Interviewer: The target is an N,N-dimethylformamidase beta subunit family domain-containing protein from Hyalangium, possibly just one domain: MRFVSAPEPRAREASLQGDPSWRKGRPASPGELHVSSSTQAARPGEHISVEVSARESAVVRAEVFRLGVYGGSGAAKVWSSEPITVSAQARCARAACPARQSFSFEISRDWEPGLYLVKVTRLDGLRSFTSLVVKERPPEEPRS

The starting binder is a nanobody, numbered sequentially rather than by an antibody scheme: EVQLVESGGGLVQAGGSLRLSCVASGIDFNLDFMAWYRQPPGNERDWVATIVKENTAYADSVKGRFTVSRDNAKNTLYLQMNSLEPEDTATYYCWDVLRDIWGQGTLVTVSS

Structure prediction before any mutation:
Amino acid sequence: MRFVSAPEPRAREASLQGDPSWRKGRPASPGELHVSSSTQAARPGEHISVEVSARESAVVRAEVFRLGVYGGSGAAKVWSSEPITVSAQARCARAACPARQSFSFEISRDWEPGLYLVKVTRLDGLRSFTSLVVKERPPEEPRS
Amino acid sequence: EVQLVESGGGLVQAGGSLRLSCVASGIDFNLDFMAWYRQPPGNERDWVATIVKENTAYADSVKGRFTVSRDNAKNTLYLQMNSLEPEDTATYYCWDVLRDIWGQGTLVTVSS
Repeated sequence: MRFVSAPEPRAREASLQGDPSWRKGRPASPGELHVSSSTQAARPGEHISVEVSARESAVVRAEVFRLGVYGGSGAAKVWSSEPITVSAQARCARAACPARQSFSFEISRDWEPGLYLVKVTRLDGLRSFTSLVVKERPPEEPRS
Repeated sequence: EVQLVESGGGLVQAGGSLRLSCVASGIDFNLDFMAWYRQPPGNERDWVATIVKENTAYADSVKGRFTVSRDNAKNTLYLQMNSLEPEDTATYYCWDVLRDIWGQGTLVTVSS
């Protein structure tokens, strides 16, 4: 019995440690703190631009987690930022607001496909998030 | 108090379909970040599907066969399961990800 469930390959399982901190923080109300990414889906090797909009200027930290079981933690952290200063943004009353980037990150080749959470936390604990689907790495293809 | 109650499980032959429901109860409830997990007999709980606002994601083993959806007017999360296989036999749980609330589960048995 125990031998059938022998330890999983260390390289695949041990590369991501579960991190329950993704749940922490107070959820932002509409307009207090908002996070959006340049795309909703991407592949390893792509860079993701993230915009953070805030009612008032603030300092935030950003973290990216892969959602899963992870021994009950629910996610594993795959990336984090240095502190980021975000400026208050005037409400955009017309069509699309101009795009802007508050920070960016690269989807590493080591990131498994799945659902990811991009979490932004203000220093006082207010948090907001967006999600991102990471797709399979493209298969090796001959050049056309 | 917020509670999640799954229903719609049962015995079905391989190739069949089932629709699971997860009804949320409590004060005004938003199902913006919900997931389905399953626990096969004698195994760990595995991720099945997640819905965040308009975005969905699925485990490779169920992609193309299962569809997660929600009806906020009814405070209900759904999992439509088509082309069921014996390997889909498990207790299915819904999870309110941000509140960290699990339902009690509904058993799905797929016979060969």

Where do they meet?

Designer: The target offers helical Trp22 and Arg23, a largely hydrophobic strand surface including Leu67, Leu115, Leu117, Phe129 and Val133, and surrounding loops. Every structure and binding outcome here is a computed prediction, not a measurement. Each step edits the template, the best design so far.

Interviewer: Binder Asn55, in CDR2, hydrogen-bonds to target Gln40. How would N55Y fare?

Designer: Likely worse than the template. No reliable placement emerges, perhaps because a bulky ring cannot replace the small amide's bond.

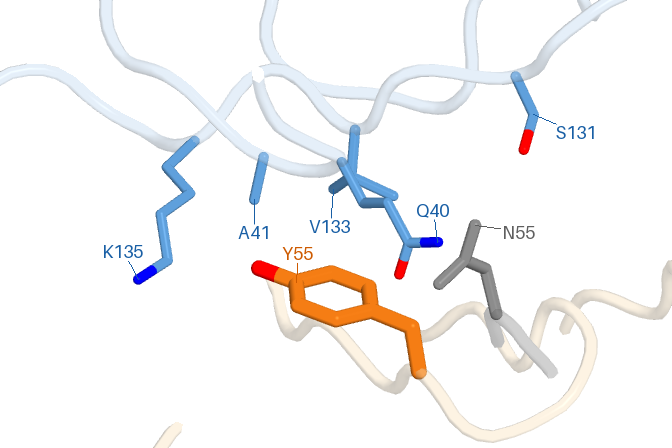
N55Y near target Gln40 and Val133, with the old side chain gray, the new one orange and target residues blue. Dashes in these pictures mark polar contacts in a single prediction; the discussion ignores those that don't recur across predictions.

Interviewer: Binder Thr50, also in CDR2, rests against target Leu115. Does T50Y + N55H damage the interface?

Designer: Yes, binding likely suffers. The docking is uncertain; either ring might crowd the surface, and we cannot separate them.

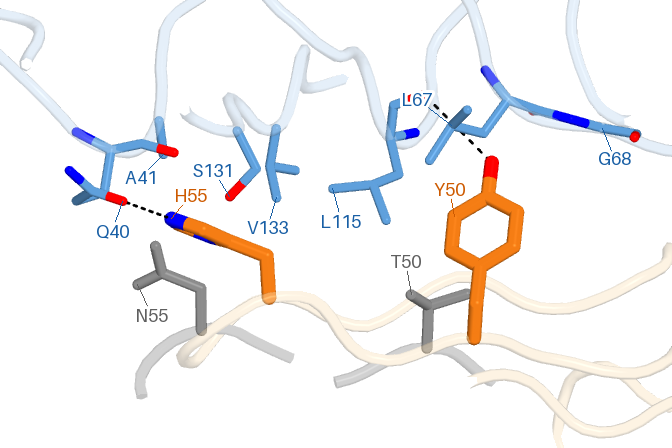
T50Y + N55H with target Gln40, Leu67 and Leu115.

Interviewer: In CDR2, binder Val52 grazes target Leu115 and Ser131, and binder Ala57 grazes target Val133. Would V52L + A57L bind any differently?

Designer: Yes, far more strongly by prediction, and this becomes the template. Leu52 reaches target Thr130, and Leu57 lies against target Gln40 and Val133, so the longer hydrophobic chains plausibly fill gaps. The binder also shifts: its framework Glu44 meets target Ala11 and hydrogen-bonds to the backbone of Arg12 and Glu13. Binder Asp60 leaves the like-charged target Glu136, while binder Trp95 loses contact with target Trp22.

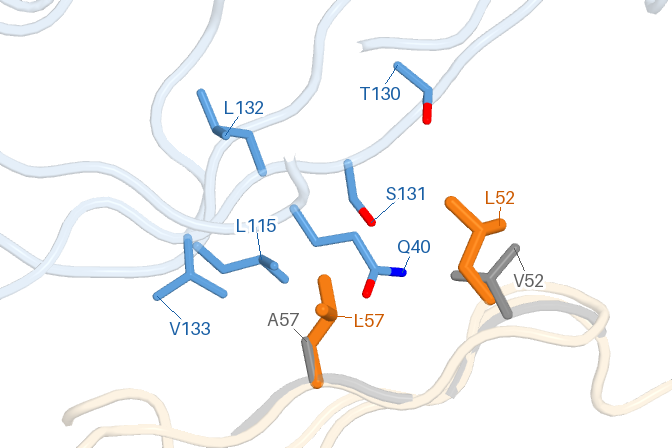
V52L + A57L near target Gln40, Thr130 and Val133, with the old binder laid onto the new pose.

Interviewer: Binder Asp28, in CDR1, has no lasting contact, while Asp100, in CDR3, forms a salt bridge with target Arg23. Does binding rise after D28S + D100S?

Designer: Yes, predicted binding rises, and both edits carry forward. Ser28 stays clear of the target, and Ser100 touches Arg23 without the bridge. That charge pair seems dispensable, though neither edit can claim the gain alone.

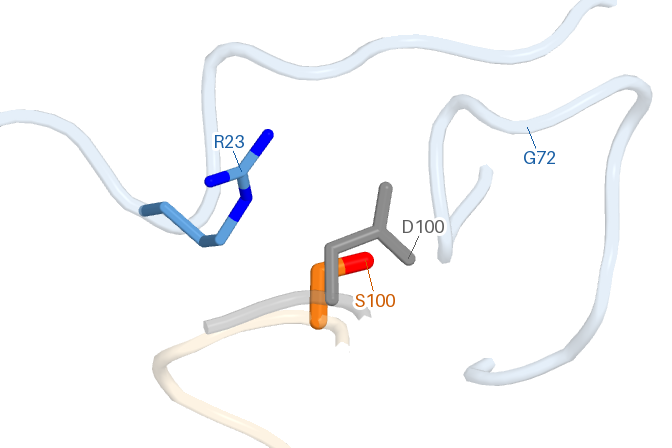
D100S beside target Arg23 and Gly72.

Interviewer: Binder Val97, in CDR3, leans on target Trp22. Would you keep V97Y or drop it?

Designer: Drop it; predicted binding suffers. Tyrosine adds target Leu67 and Gly68, plus a backbone hydrogen bond to Arg23, but the binder moves. Its Glu44 trades the backbone bonds for a salt bridge with target Arg10. The extra bulk may displace a better arrangement.

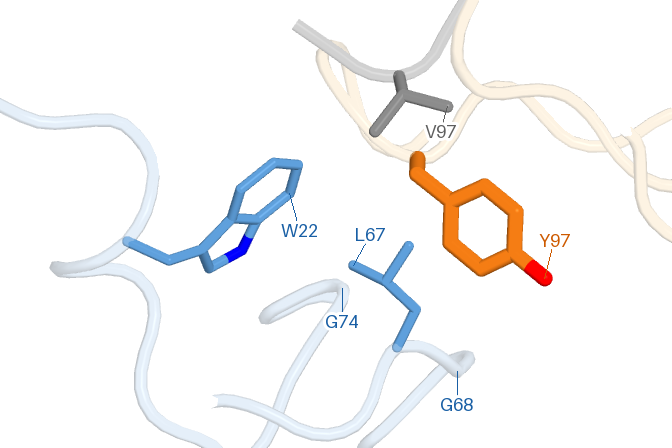
V97Y with target Trp22, Leu67 and Gly68.

Interviewer: Binder Phe29, in CDR1, makes no consistent target contact. How would F29S compare?

Designer: Likely far worse, with no dependable binding pose. Contacts don't explain it; the ring may support the binder's own loop.

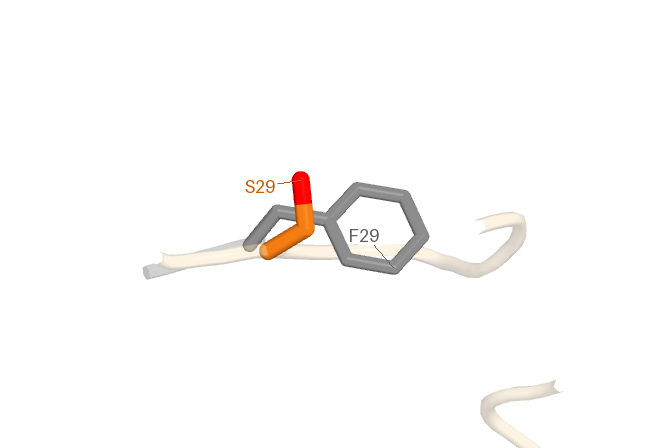
F29S laid onto the earlier pose, with no target residue close enough to draw.

Interviewer: In the current template, CDR3's Trp95 nestles against target Trp22, Leu67 and Gly74. Does W95E hurt?

Designer: Yes, binding likely suffers badly, and the complex is no longer convincingly placed. Glutamate presumably removes a broad nonpolar face and puts charge in a greasy spot.

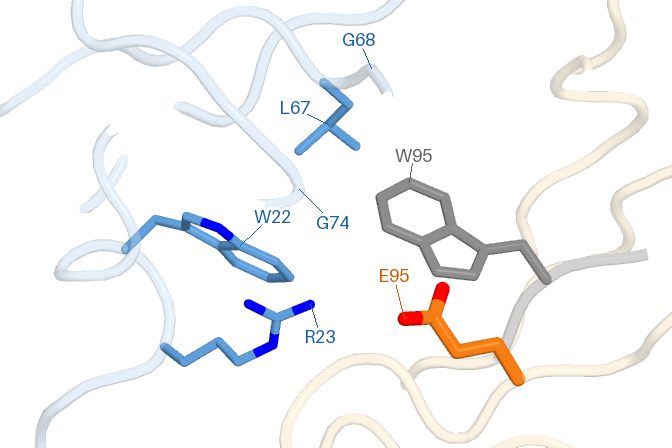
W95E near target Trp22, Leu67 and Gly74.

Interviewer: Binder Leu52 now only brushes target Ser131. Would L52W + W95T, which also replaces that tryptophan, change binding?

Designer: Yes, it is predicted to be far weaker, without a trustworthy pose. Losing Trp95 could suffice, as the previous step suggests, so we learn little about Trp52.

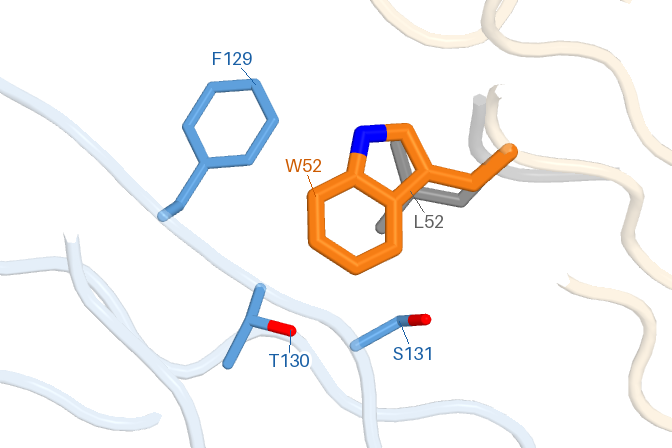
L52W laid onto the earlier pose, near target Phe129, Thr130 and Ser131.

Interviewer: Does binding rise after L52V alone, which undoes that lightly touching leucine?

Designer: No, it falls sharply in the prediction. Val52 holds no contact, and binder Glu44 loses target Ala11 and its bond to Arg12. Leucine may help set the whole binder's position, mattering more than its own contact suggests.

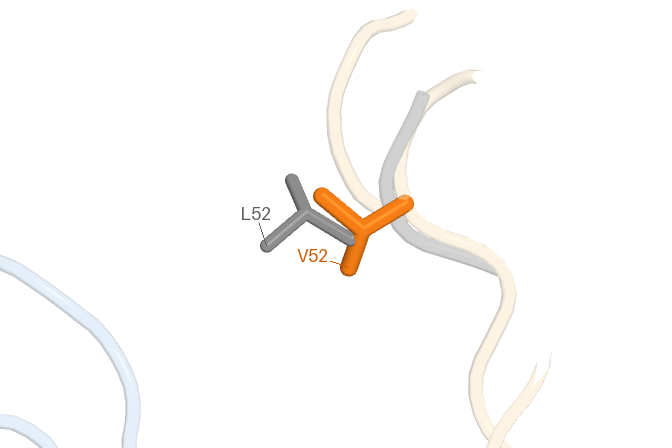
L52V with the old binder laid onto the new pose and no target residue close enough to draw.

Interviewer: Binder Thr50 still meets target Leu115, while CDR2's Tyr58 has no regular contact. Keep or drop T50I + Y58V?

Designer: Drop it; modelled binding declines. Ile50 retains Leu115 and Val58 stays uninvolved, but binder Ser100 loses target Arg23. The local contacts give no clear cause.

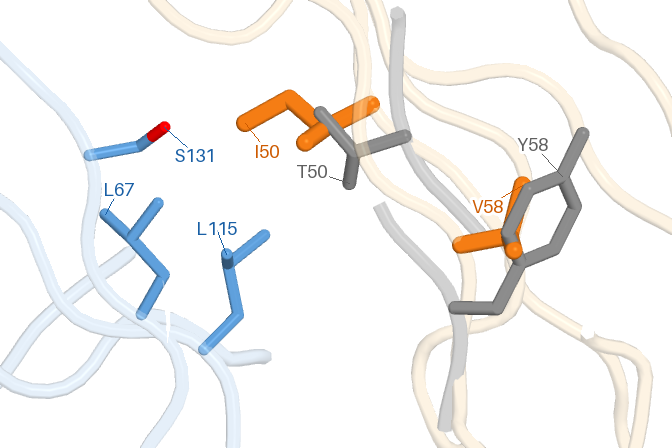
T50I + Y58V with target Leu67, Leu115 and Ser131.

Interviewer: Binder Val97 sits against target Trp22, and CDR3's Arg99 skims target Arg23. How would V97W + R99Q fare?

Designer: Likely far worse, and its placement is doubtful. Excess bulk at 97 would fit the tyrosine result, but Gln99 may contribute.

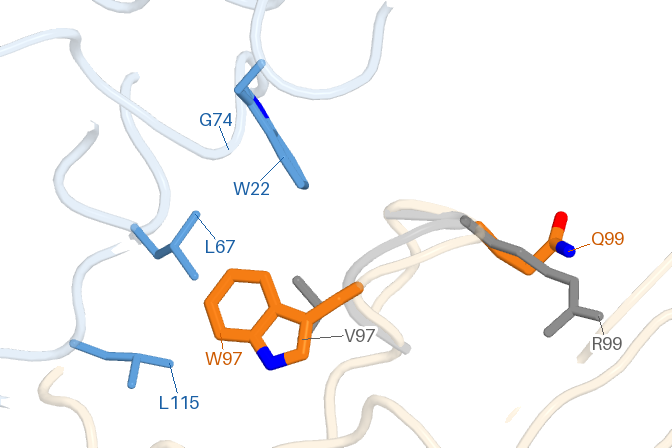
V97W + R99Q laid onto the earlier pose, near target Trp22, Leu67 and Leu115.

Interviewer: Binder Glu54, in CDR2, has no stable partner on the target. Does E54G damage the interface?

Designer: No, it likely benefits binding, and it joins the template. Gly54 makes no lasting contact either, so any explanation is indirect: perhaps an easier loop turn, or one less negative charge.

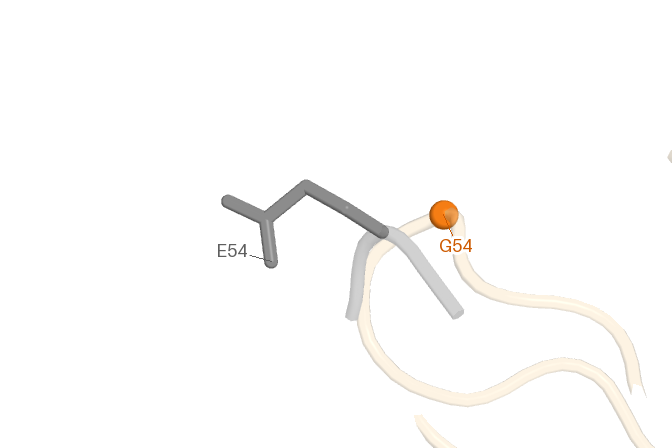
E54G, with no target residue close enough to draw.

Interviewer: Binder Asn55 now just grazes target Gln40. Would N55D make a difference?

Designer: Yes, binding is expected to be much weaker, with no credible pose. Aspartate is about the same size, so bulk cannot explain every loss here. Asparagine's neutral amide may suit both the loop and its surroundings.

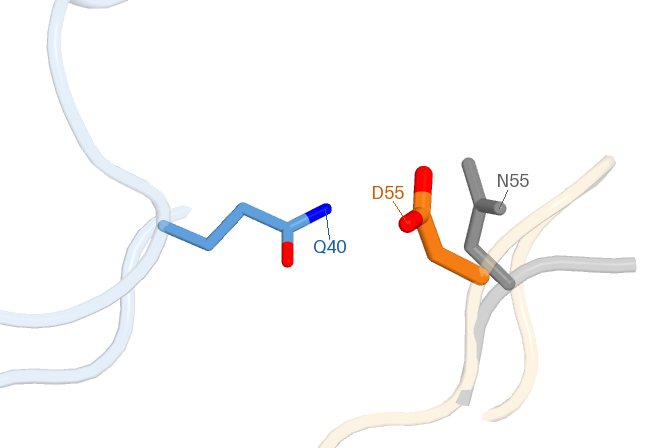
N55D laid onto the earlier pose, near target Gln40.

Interviewer: Binder Phe33, in CDR1, covers target Leu117 and Phe129, and binder Val97 meets target Trp22. Does binding rise after F33M + V97Y?

Designer: No, computed binding falls steeply. Met33 touches target Trp22 instead of those strand residues. Tyr97 repeats its earlier contacts, the binder shifts again, and its Glu44 loses target Ala11 and the Arg12 bond. Giving up Phe33's ring probably compounds the tyrosine's cost, although the template has changed since that step.

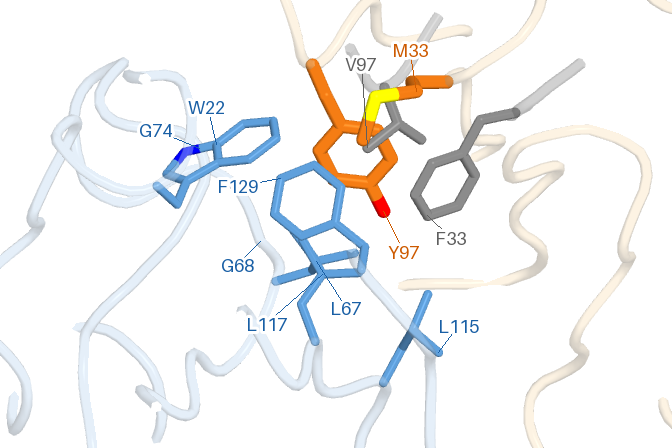
F33M + V97Y with target Trp22, Leu117 and Phe129.

Interviewer: Binder Leu57 lies against target Gln40 and Val133. Keep or drop L57R?

Designer: Drop it; predicted binding suffers greatly, and no firm docking remains. A long, charged side chain is probably a poor cover for Val133.

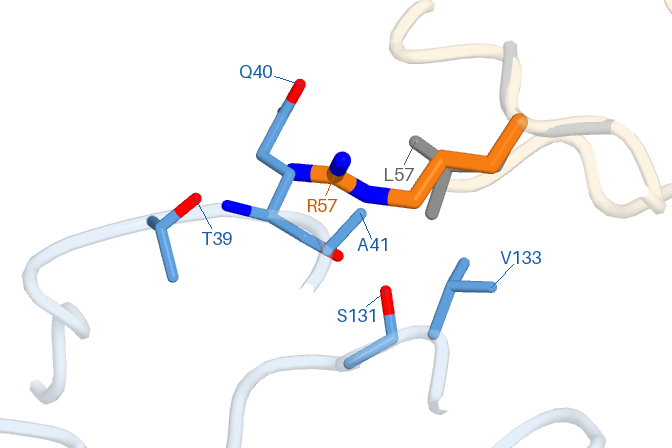
L57R laid onto the earlier pose, near target Gln40 and Val133.

Interviewer: Binder Thr50 and Val97 touch target Leu115 and Trp22, respectively. How would T50L + V97Q compare?

Designer: Likely far worse, with an unresolved pose. Both edits lengthen a compact, beta-branched residue, and glutamine adds polarity beside an aromatic ring. Either could be responsible.

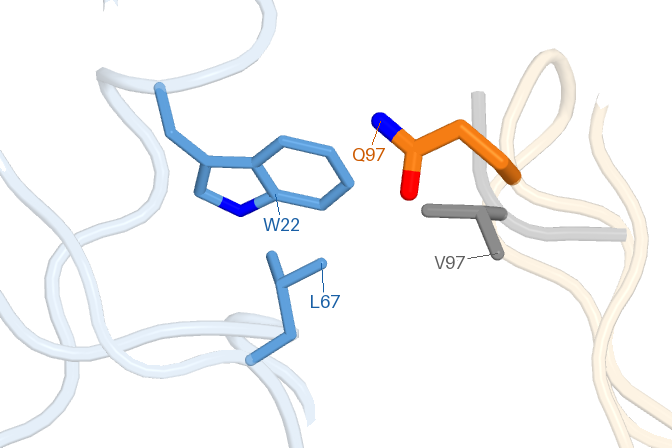
V97Q laid onto the earlier pose, near target Trp22 and Leu67.

Interviewer: Binder Ser100 rests against target Arg23. Does S100N harm the interface?

Designer: No, binding likely improves, and this becomes the template. Asn100 touches target Trp22 as well as Arg23, and hydrogen-bonds to the backbone of target Gly72. That added reach seems to outweigh binder Lys63 coming near the like-charged target Lys135.

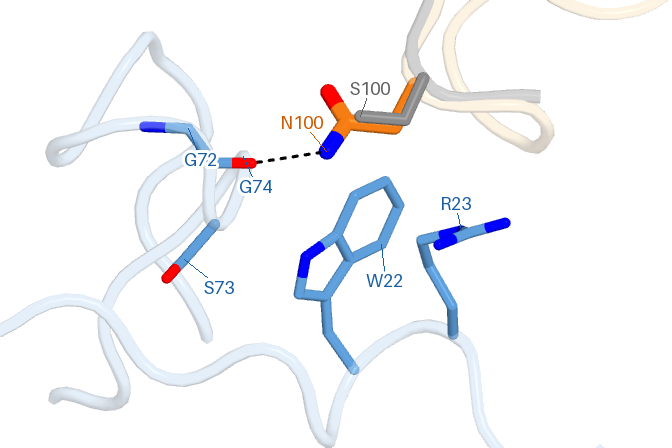
S100N with target Trp22, Arg23 and Gly72.

Interviewer: Would N100D, replacing the amide that meets target Trp22, Arg23 and Gly72, bind differently?

Designer: Yes, more weakly by prediction, so Asn100 stays. Aspartate restores the Arg23 salt bridge but loses Trp22 and the Gly72 bond, and binder Leu98 loses its backbone bond to Arg23. Asparagine can donate a hydrogen bond where aspartate cannot, which may be worth more than an exposed charge pair.

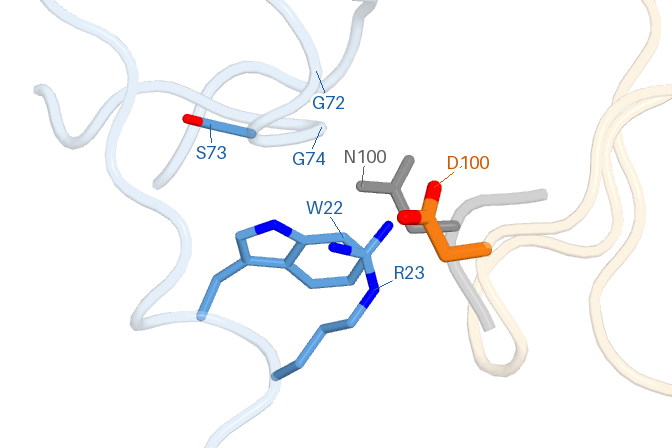
N100D with target Trp22, Arg23 and Gly72.

Interviewer: Which design comes out best?

Designer: The one carrying D28S + V52L + E54G + A57L + D100N, predicted to bind far better than the start, with a confidently modelled interface: EVQLVESGGGLVQAGGSLRLSCVASGISFNLDFMAWYRQPPGNERDWVATILKGNTLYADSVKGRFTVSRDNAKNTLYLQMNSLEPEDTATYYCWDVLRNIWGQGTLVTVSS

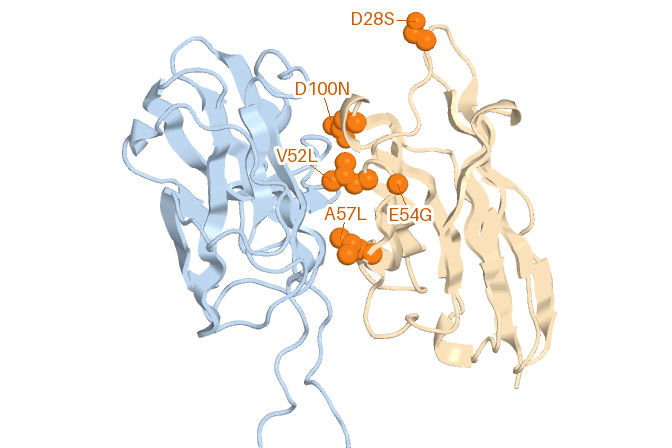
The final complex, with the target pale blue, the binder pale orange and side chains changed from the start as orange spheres.

Interviewer: What does this target want from a binder?

Designer: The predictions favor hydrophobic cover of its strands: binder Phe33 over target Leu117 and Phe129, Leu57 over Val133, and compact Thr50 against Leu115. Around target Trp22, they favor a large aromatic at binder position 95, a small valine at 97, and a neutral amide at 100 that reaches the target's Gly72 backbone.

The binder's framework contributes too, though no step edits it. Its Trp47 lies over target Leu115 and Val133, and its Glu44 bonds to the backbone of target Arg12 and Glu13. The predictions also favor binder Phe29, Leu52, Gly54 and Asn55 despite little direct contact, possibly for loop shape or positioning.

They disfavor charge at binder positions 57 and 95, aspartate at 55 and 100, and large rings at 55 and 97. Extra contacts or a salt bridge appear to be a poor trade when they cost the backbone hydrogen bonds elsewhere in the interface.